The target is the ATP synthase epsilon chain from Candidatus Curtissbacteria, or possibly one domain of it.

Target sequence: MALHLQIITPEKIVFDDEVEQVGLPTTTGQITILEKHADLVTQIEPGEIFLEKNHRVARVAAGFGFARVGKDSVKVLVDLATPEEEIEEKKIEEAKRQAEEAIKQKHALSEEEYATAAANLQKALVQLKIKRRHRRV

Starting nanobody (VHH) binder, numbered sequentially along the chain: EVQLVESGGGLVQPGGSLRLSCAASGYNFGFYSPGWYRQAPGKGREFVAAISSGGSTEYADSVKGRFTISRDNSKNTVYLQMNSLRAEDTAVYYCAASLLLDGPPDYWGQGTQVTVSS

Modelled complex:
Amino acid sequence: MALHLQIITPEKIVFDDEVEQVGLPTTTGQITILEKHADLVTQIEPGEIFLEKNHRVARVAAGFGFARVGKDSVKVLVDLATPEEEIEEKKIEEAKRQAEEAIKQKHALSEEEYATAAANLQKALVQLKIKRRHRRV
Amino acid sequence: EVQLVESGGGLVQPGGSLRLSCAASGYNFGFYSPGWYRQAPGKGREFVAAISSGGSTEYADSVKGRFTISRDNSKNTVYLQMNSLRAEDTAVYYCAASLLLDGPPDYWGQGTQVTVSS
Repeated sequence: MALHLQIITPEKIVFDDEVEQVGLPTTTGQITILEKHADLVTQIEPGEIFLEKNHRVARVAAGFGFARVGKDSVKVLVDLATPEEEIEEKKIEEAKRQAEEAIKQKHALSEEEYATAAANLQKALVQLKIKRRHRRV
Repeated sequence: EVQLVESGGGLVQPGGSLRLSCAASGYNFGFYSPGWYRQAPGKGREFVAAISSGGSTEYADSVKGRFTISRDNSKNTVYLQMNSLRAEDTAVYYCAASLLLDGPPDYWGQGTQVTVSS
């Protein structure tokens, strides 16, 4: 028996298929969901979703959001979901640099603008770390 | 960017207690989950404790019930309360900060020595 996993952003459905397990980066820690898990609603923070299908592991960079775990299903609603193979390192480095520059000007930013820049930086850092996990320096 | 400075190490008798502090700095420290690792002579670094953004704690089996991790967000400080210390707890203790919850730490402090000996 498998779990039905959906990973959804405001723009599109990123993943919608059966999996053996899924790992979620939650505010209470990294949790792993298998079939027949108890019902759960949890807050997602930027981090790594991993999933196992046909004995293969795939990884997805996640932003902020929520997950709903049901009996045989998991629905993940996040503001960012980028599969590892789709992460364009140079593009994310530019996004990181832009967010860092915006944060340096915090005296000119509203609280909302600062929070947005900080959120963008956190998501960029997560994407870069996921892309680079096999490069140790 | 993130800087971690440990304090509170020292010499203590078996059964005694110590409280380690980790002062954190850096505007982006809040992106990271803090934790404690330790390294005994001739061994690799091993996980001790971590605390999530929501306040949930995790401990290595060897320290459960004896050690308590906590944080004071107003002071940007993470603590490790170590009770019922044993000779096996002798190590350099490192504060660490991790961006990915199940990945290796991204930042380390310099370490503070804890020695448990009669």

All structures and changes in binding described here come from computation rather than experiment.

The first step introduces L99Q, L100Y and P104I into the binder's CDR3 and is predicted to be strongly deleterious. In the starting design, the two leucines lie against target G47, L125, V126, K129 and I130, and the backbone of P104 hydrogen-bonds to target K129. The variant cannot be placed reliably, but a polar glutamine and a bulky tyrosine may suit this largely nonpolar surface poorly.

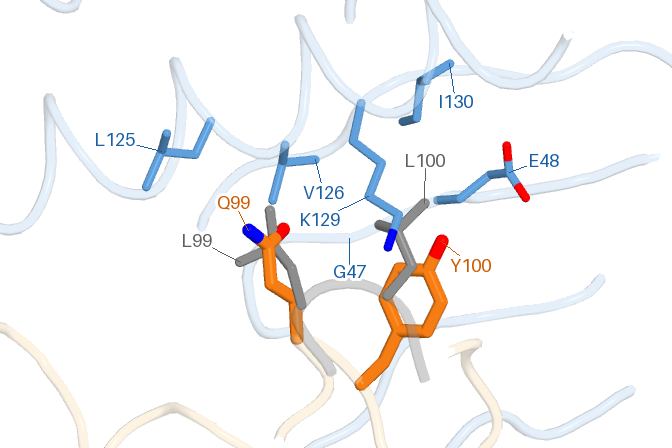
L99Q and L100Y, laid onto the earlier pose near target L125, V126 and K129, with old side chains gray, new ones orange and target residues blue. In every panel, a dashed line is a polar contact in that particular model; only those that persist from model to model count as bonds in the text.

L101V with D102Y, again made in the starting design, is predicted to be deleterious. Binder L101 originally touches target G29 and Q30, while binder D102 meets Q30 and sits near the like charge of target E48. No dependable complex emerges for the variant, so contacts cannot explain the result.

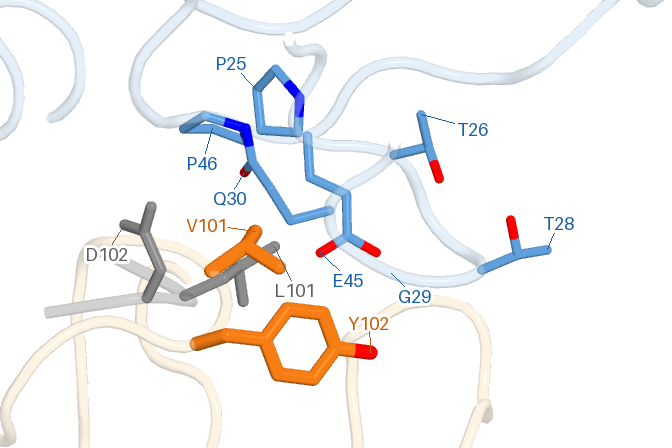
L101V and D102Y near target G29, Q30 and E45.

Pairing D102N with P104V is predicted to be strongly deleterious, and the starting design remains the best design so far. Asparagine removes the negative charge near target E48, and valine replaces the proline whose backbone bonds to target K129. The loop may change shape, but the variant's placement is too uncertain to tell.

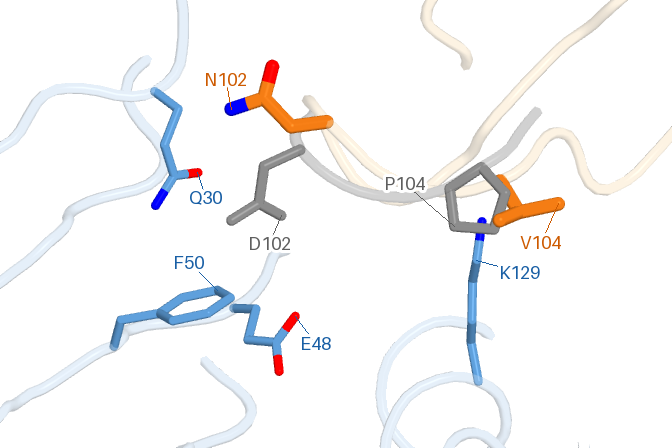
D102N and P104V near target Q30, E48 and K129.

The combination of S53H, D102Y and G103D is predicted to be beneficial. In CDR2, H53 keeps the serine's hydrogen bond to target E45, adds another through its backbone and rests against target F64. Binder Y102 leaves target Q30 and E48 for P25, T26 and G29, bonding to the backbone of the latter two. Binder D103 forms a salt bridge with target R133, where glycine had no steady partner. The binder shifts, giving up two hydrogen bonds to target T27, a cost the new contacts apparently outweigh. All three mutations are carried forward.

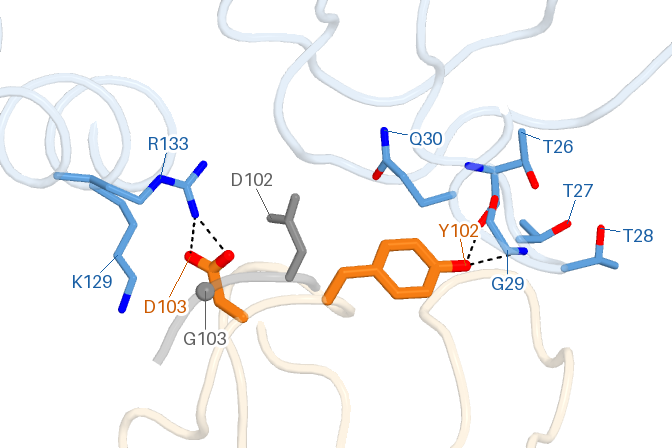
D102Y and G103D with target T26, G29, K129 and R133.

Adding L101V and P104D is predicted to be strongly beneficial. Binder L101 touched only target E45, whereas V101 also reaches P25 and makes a main-chain hydrogen bond with P46, perhaps because a β-branched residue favors an extended backbone. Binder D104 turns a glancing contact with target K129 into a backbone hydrogen bond. Binder S52 bonds to target T27 again, although Y102 loses its bonds to target T26 and G29. Both mutations join the best design so far.

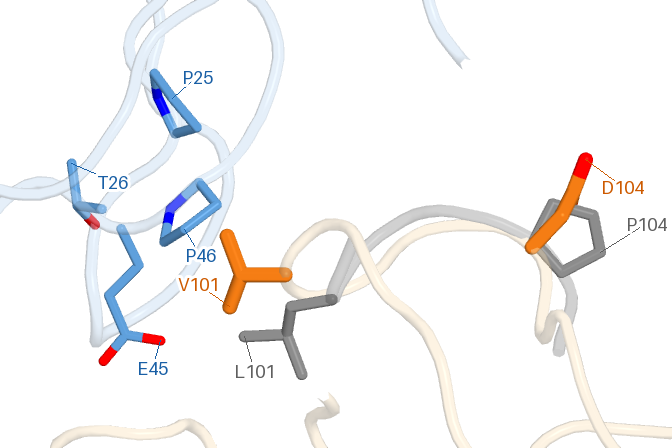
L101V and P104D, with target P25, E45 and P46.

In CDR2, S52P together with S56R is predicted to be strongly deleterious. Both serines hydrogen-bond to target T27, and S52 also bonds to target E45. Proline merely rests against E45, arginine hardly reaches T27, and binder V101 loses its main-chain bond to target P46. Small hydroxyl side chains seem better matched to this polar surface.

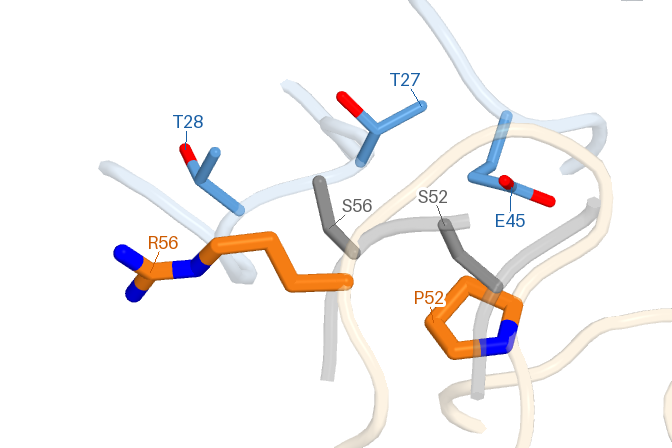
S52P and S56R beside target T27, T28 and E45.

The next step, Y102D with the reversion D104P, is predicted to be deleterious. The tyrosine lies along target T27, T28 and G29 and bonds to the T27 backbone, whereas aspartate only grazes target Q30. Proline at binder position 104 loses the backbone bond to target K129. Either loss could account for the outcome.

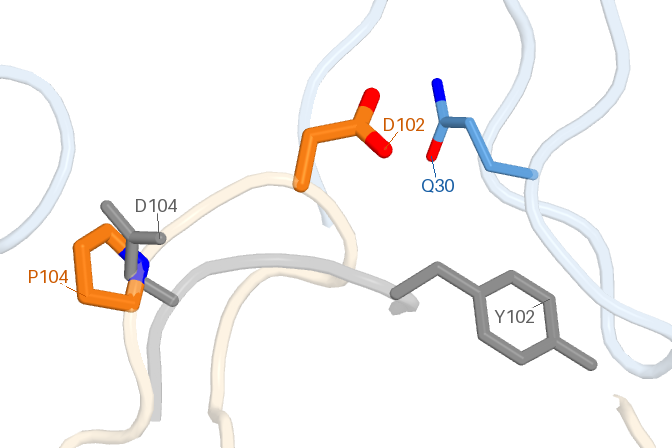
Y102D and D104P, with target Q30 and the old binder laid onto the new pose.

S98Y and L100I are together predicted to be deleterious. Binder S98 only brushes target K129, and tyrosine finds no lasting contact there. I100 keeps most of the leucine's neighbors but loses target V126, which suggests that shape matters here as well as hydrophobicity. Binder S52 also loses its hydrogen bonds to target T27.

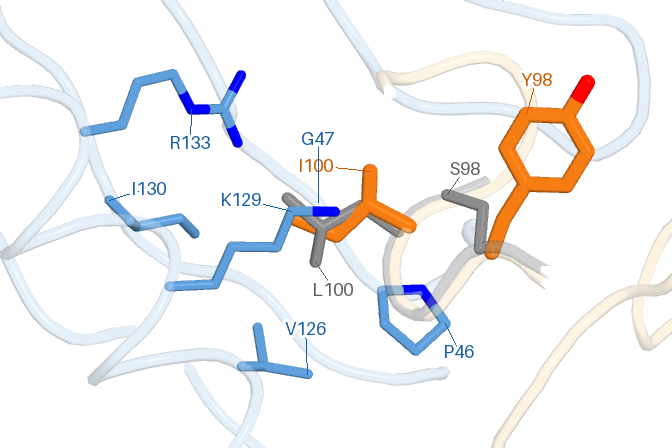
L100I and S98Y, with target P46, V126, K129 and I130.

A step combining F31L, S52Y and Y102N is predicted to be strongly deleterious. In CDR1, F31 spans target A118, L121, Q122 and L125 on one helical face, while the smaller leucine reaches only L121 and Q122. Binder Y52 touches target T27 without the serine's hydrogen bonds, and N102 leaves the target's T27–G29 stretch for Q30. With all three CDRs altered, the effect cannot be assigned to one mutation.

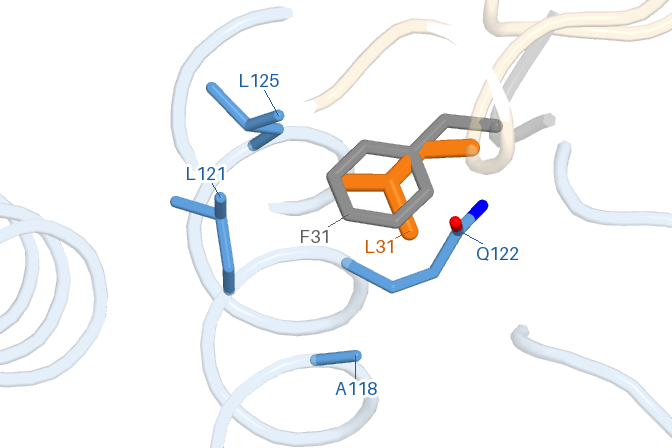
F31L against target A118, L121, Q122 and L125.

When Y102N is paired with Y32L instead, the change is predicted to be deleterious. Binder Y32 has only a marginal contact with target L125, and leucine has no steady one. N102 bonds to the backbone of target T26 but lacks the ring's packing along T27–G29, so a hydrogen bond alone may not suffice. CDR1 contacts also rearrange, with binder F31 losing target L121 and L125.

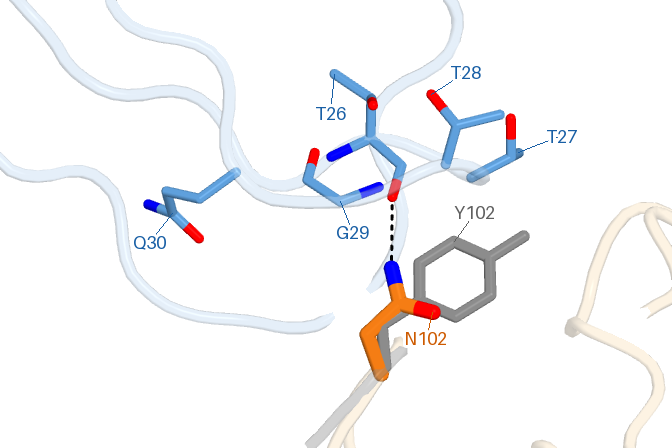
Y102N beside target residues T26 to Q30.

G54F with L100V is predicted to be strongly deleterious. Phenylalanine touches target T27, Q43, E45 and F64 but lacks the glycine's backbone hydrogen bond to E45, and binder S52 loses its hold on T27. The shorter V100 keeps target G47 and K129 while losing P46, V126 and I130, probably leaving that nonpolar site underfilled.

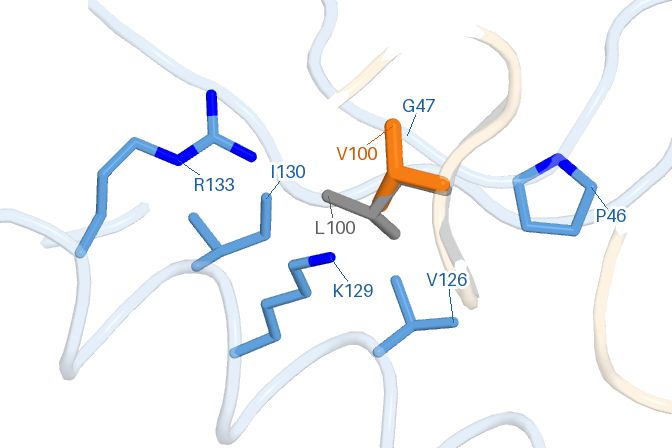
L100V among target P46, G47, V126, K129 and I130.

Restoring two starting residues through H53S and V101L is predicted to be strongly deleterious. Serine loses the histidine's contact with target F64 and scarcely meets E45. Leucine has no stable target contact, so the main-chain bond to target P46 is gone. This supports a role for binder H53, V101 or both, without separating them.

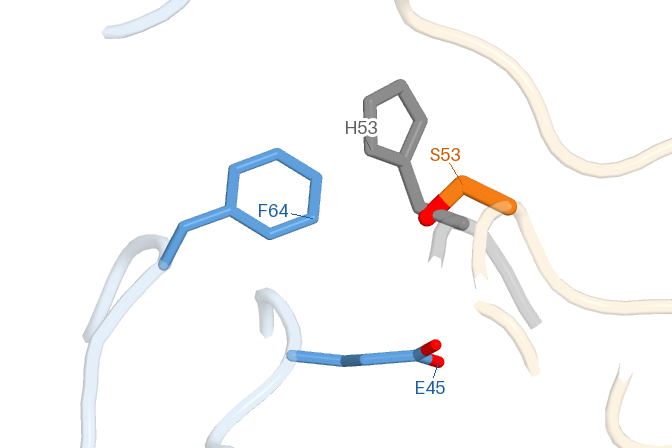
H53S beside target E45 and F64.

Introducing two tyrosines, S52Y and L99Y, is predicted to be strongly deleterious. In the best design so far, S52 bonds to target T27 and E45, and L99 sits against target L125, V126 and K129. The variant has no trustworthy binding geometry, so crowding by the larger rings is only a possible explanation.

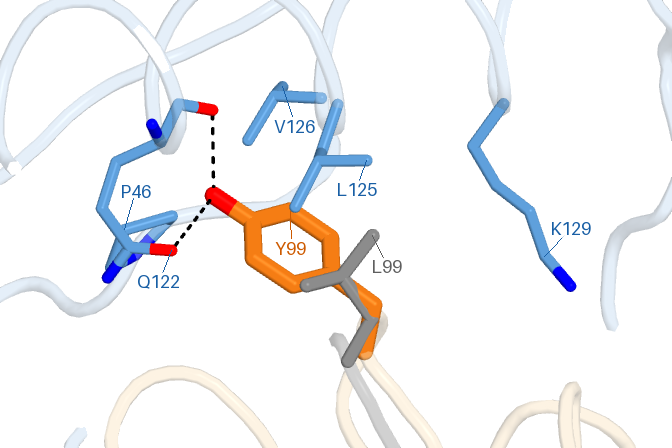
L99Y near target L125, V126 and K129.

H53S combined with Y102D is predicted to be deleterious. Serine still hydrogen-bonds to target E45 but lacks the histidine's packing against E45 and F64. Aspartate again trades the tyrosine's contacts along target T27–G29 for a faint one with Q30. The two rings appear to cover surface that short polar side chains cannot.

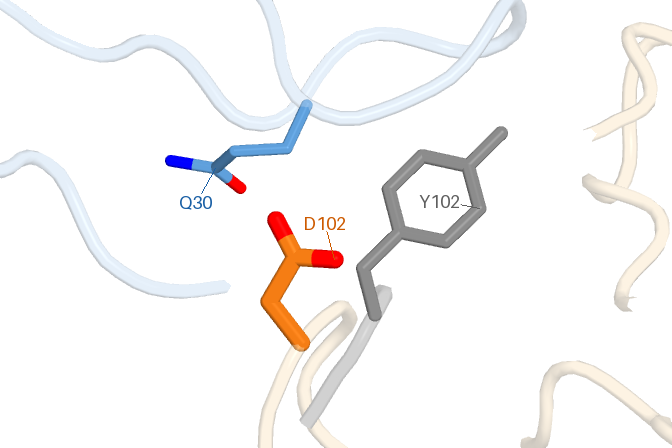
Y102D near target Q30, with the old binder laid onto the new pose.

G54N with E58K is predicted to be beneficial. Binder N54 retains the backbone bond to target E45, which the earlier phenylalanine lacked, and adds a hydrogen bond to target Q43 and contact with T27. Binder E58 only skims target T28, and K58 has no steady partner. The contacts point to the asparagine amide, although neither mutation is tested alone. Both are kept, even though binder S52 loses its hydrogen bonds to target T27.

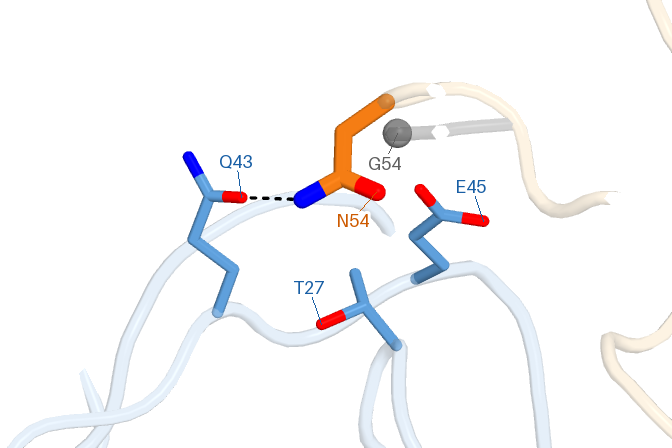
G54N with target T27, Q43 and E45.

On this background, N28V with L99W is predicted to be strongly deleterious. The binder moves: W99 leaves the leucine's site at target L125, V126 and K129 for target F15, L51, K53, R56 and A58. V28 touches target V14 where asparagine had no stable contact, and binder Y27 loses target I103 and L121. Tryptophan may be too large for the original site, and neither mutation is kept.

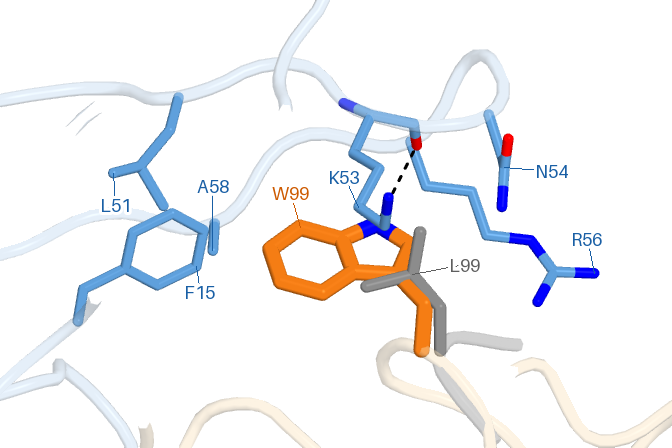
L99W near target F15, L51, K53 and R56, with the old binder laid onto the new pose.

The best design overall carries S53H, G54N, E58K, L101V, D102Y, G103D and P104D. Together they are predicted to be strongly beneficial relative to the start, and the interface is modelled with confidence.

Final sequence: EVQLVESGGGLVQPGGSLRLSCAASGYNFGFYSPGWYRQAPGKGREFVAAISHNGSTKYADSVKGRFTISRDNSKNTVYLQMNSLRAEDTAVYYCAASLLVYDDPDYWGQGTQVTVSS

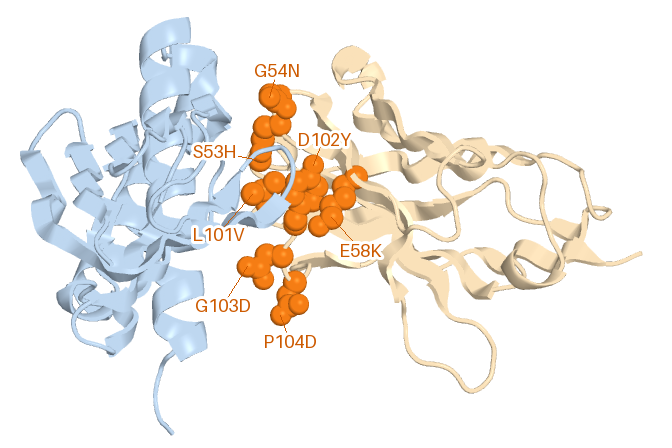
The final complex, with the target pale blue, the binder pale orange and side chains that differ from the start as orange spheres.

The predictions favor a binder that covers the target's helical surface with hydrophobic side chains: Y27 against target I103 and L121, F31 along target A118 to L125, and leucines at 99 and 100 around target V126 and K129. Acidic residues suit the neighboring positive charges, with binder D103 and D106 pairing with target R133 and K129, respectively, and D104 bonding to K129 through its backbone. Around target T27, Q43, E45 and P46, the preferred binder residues are a small serine at 52, histidine at 53, asparagine at 54, valine at 101 and tyrosine at 102.

The predictions disfavor variants with proline or tyrosine at binder position 52, glutamine or large aromatics at 99, β-branched residues at 100, or smaller replacements for the rings at 31, 53 and 102. These preferences all come from combined mutations, and context matters: L101V and D102Y are predicted to be deleterious as a pair in the starting design, yet both belong to the best one.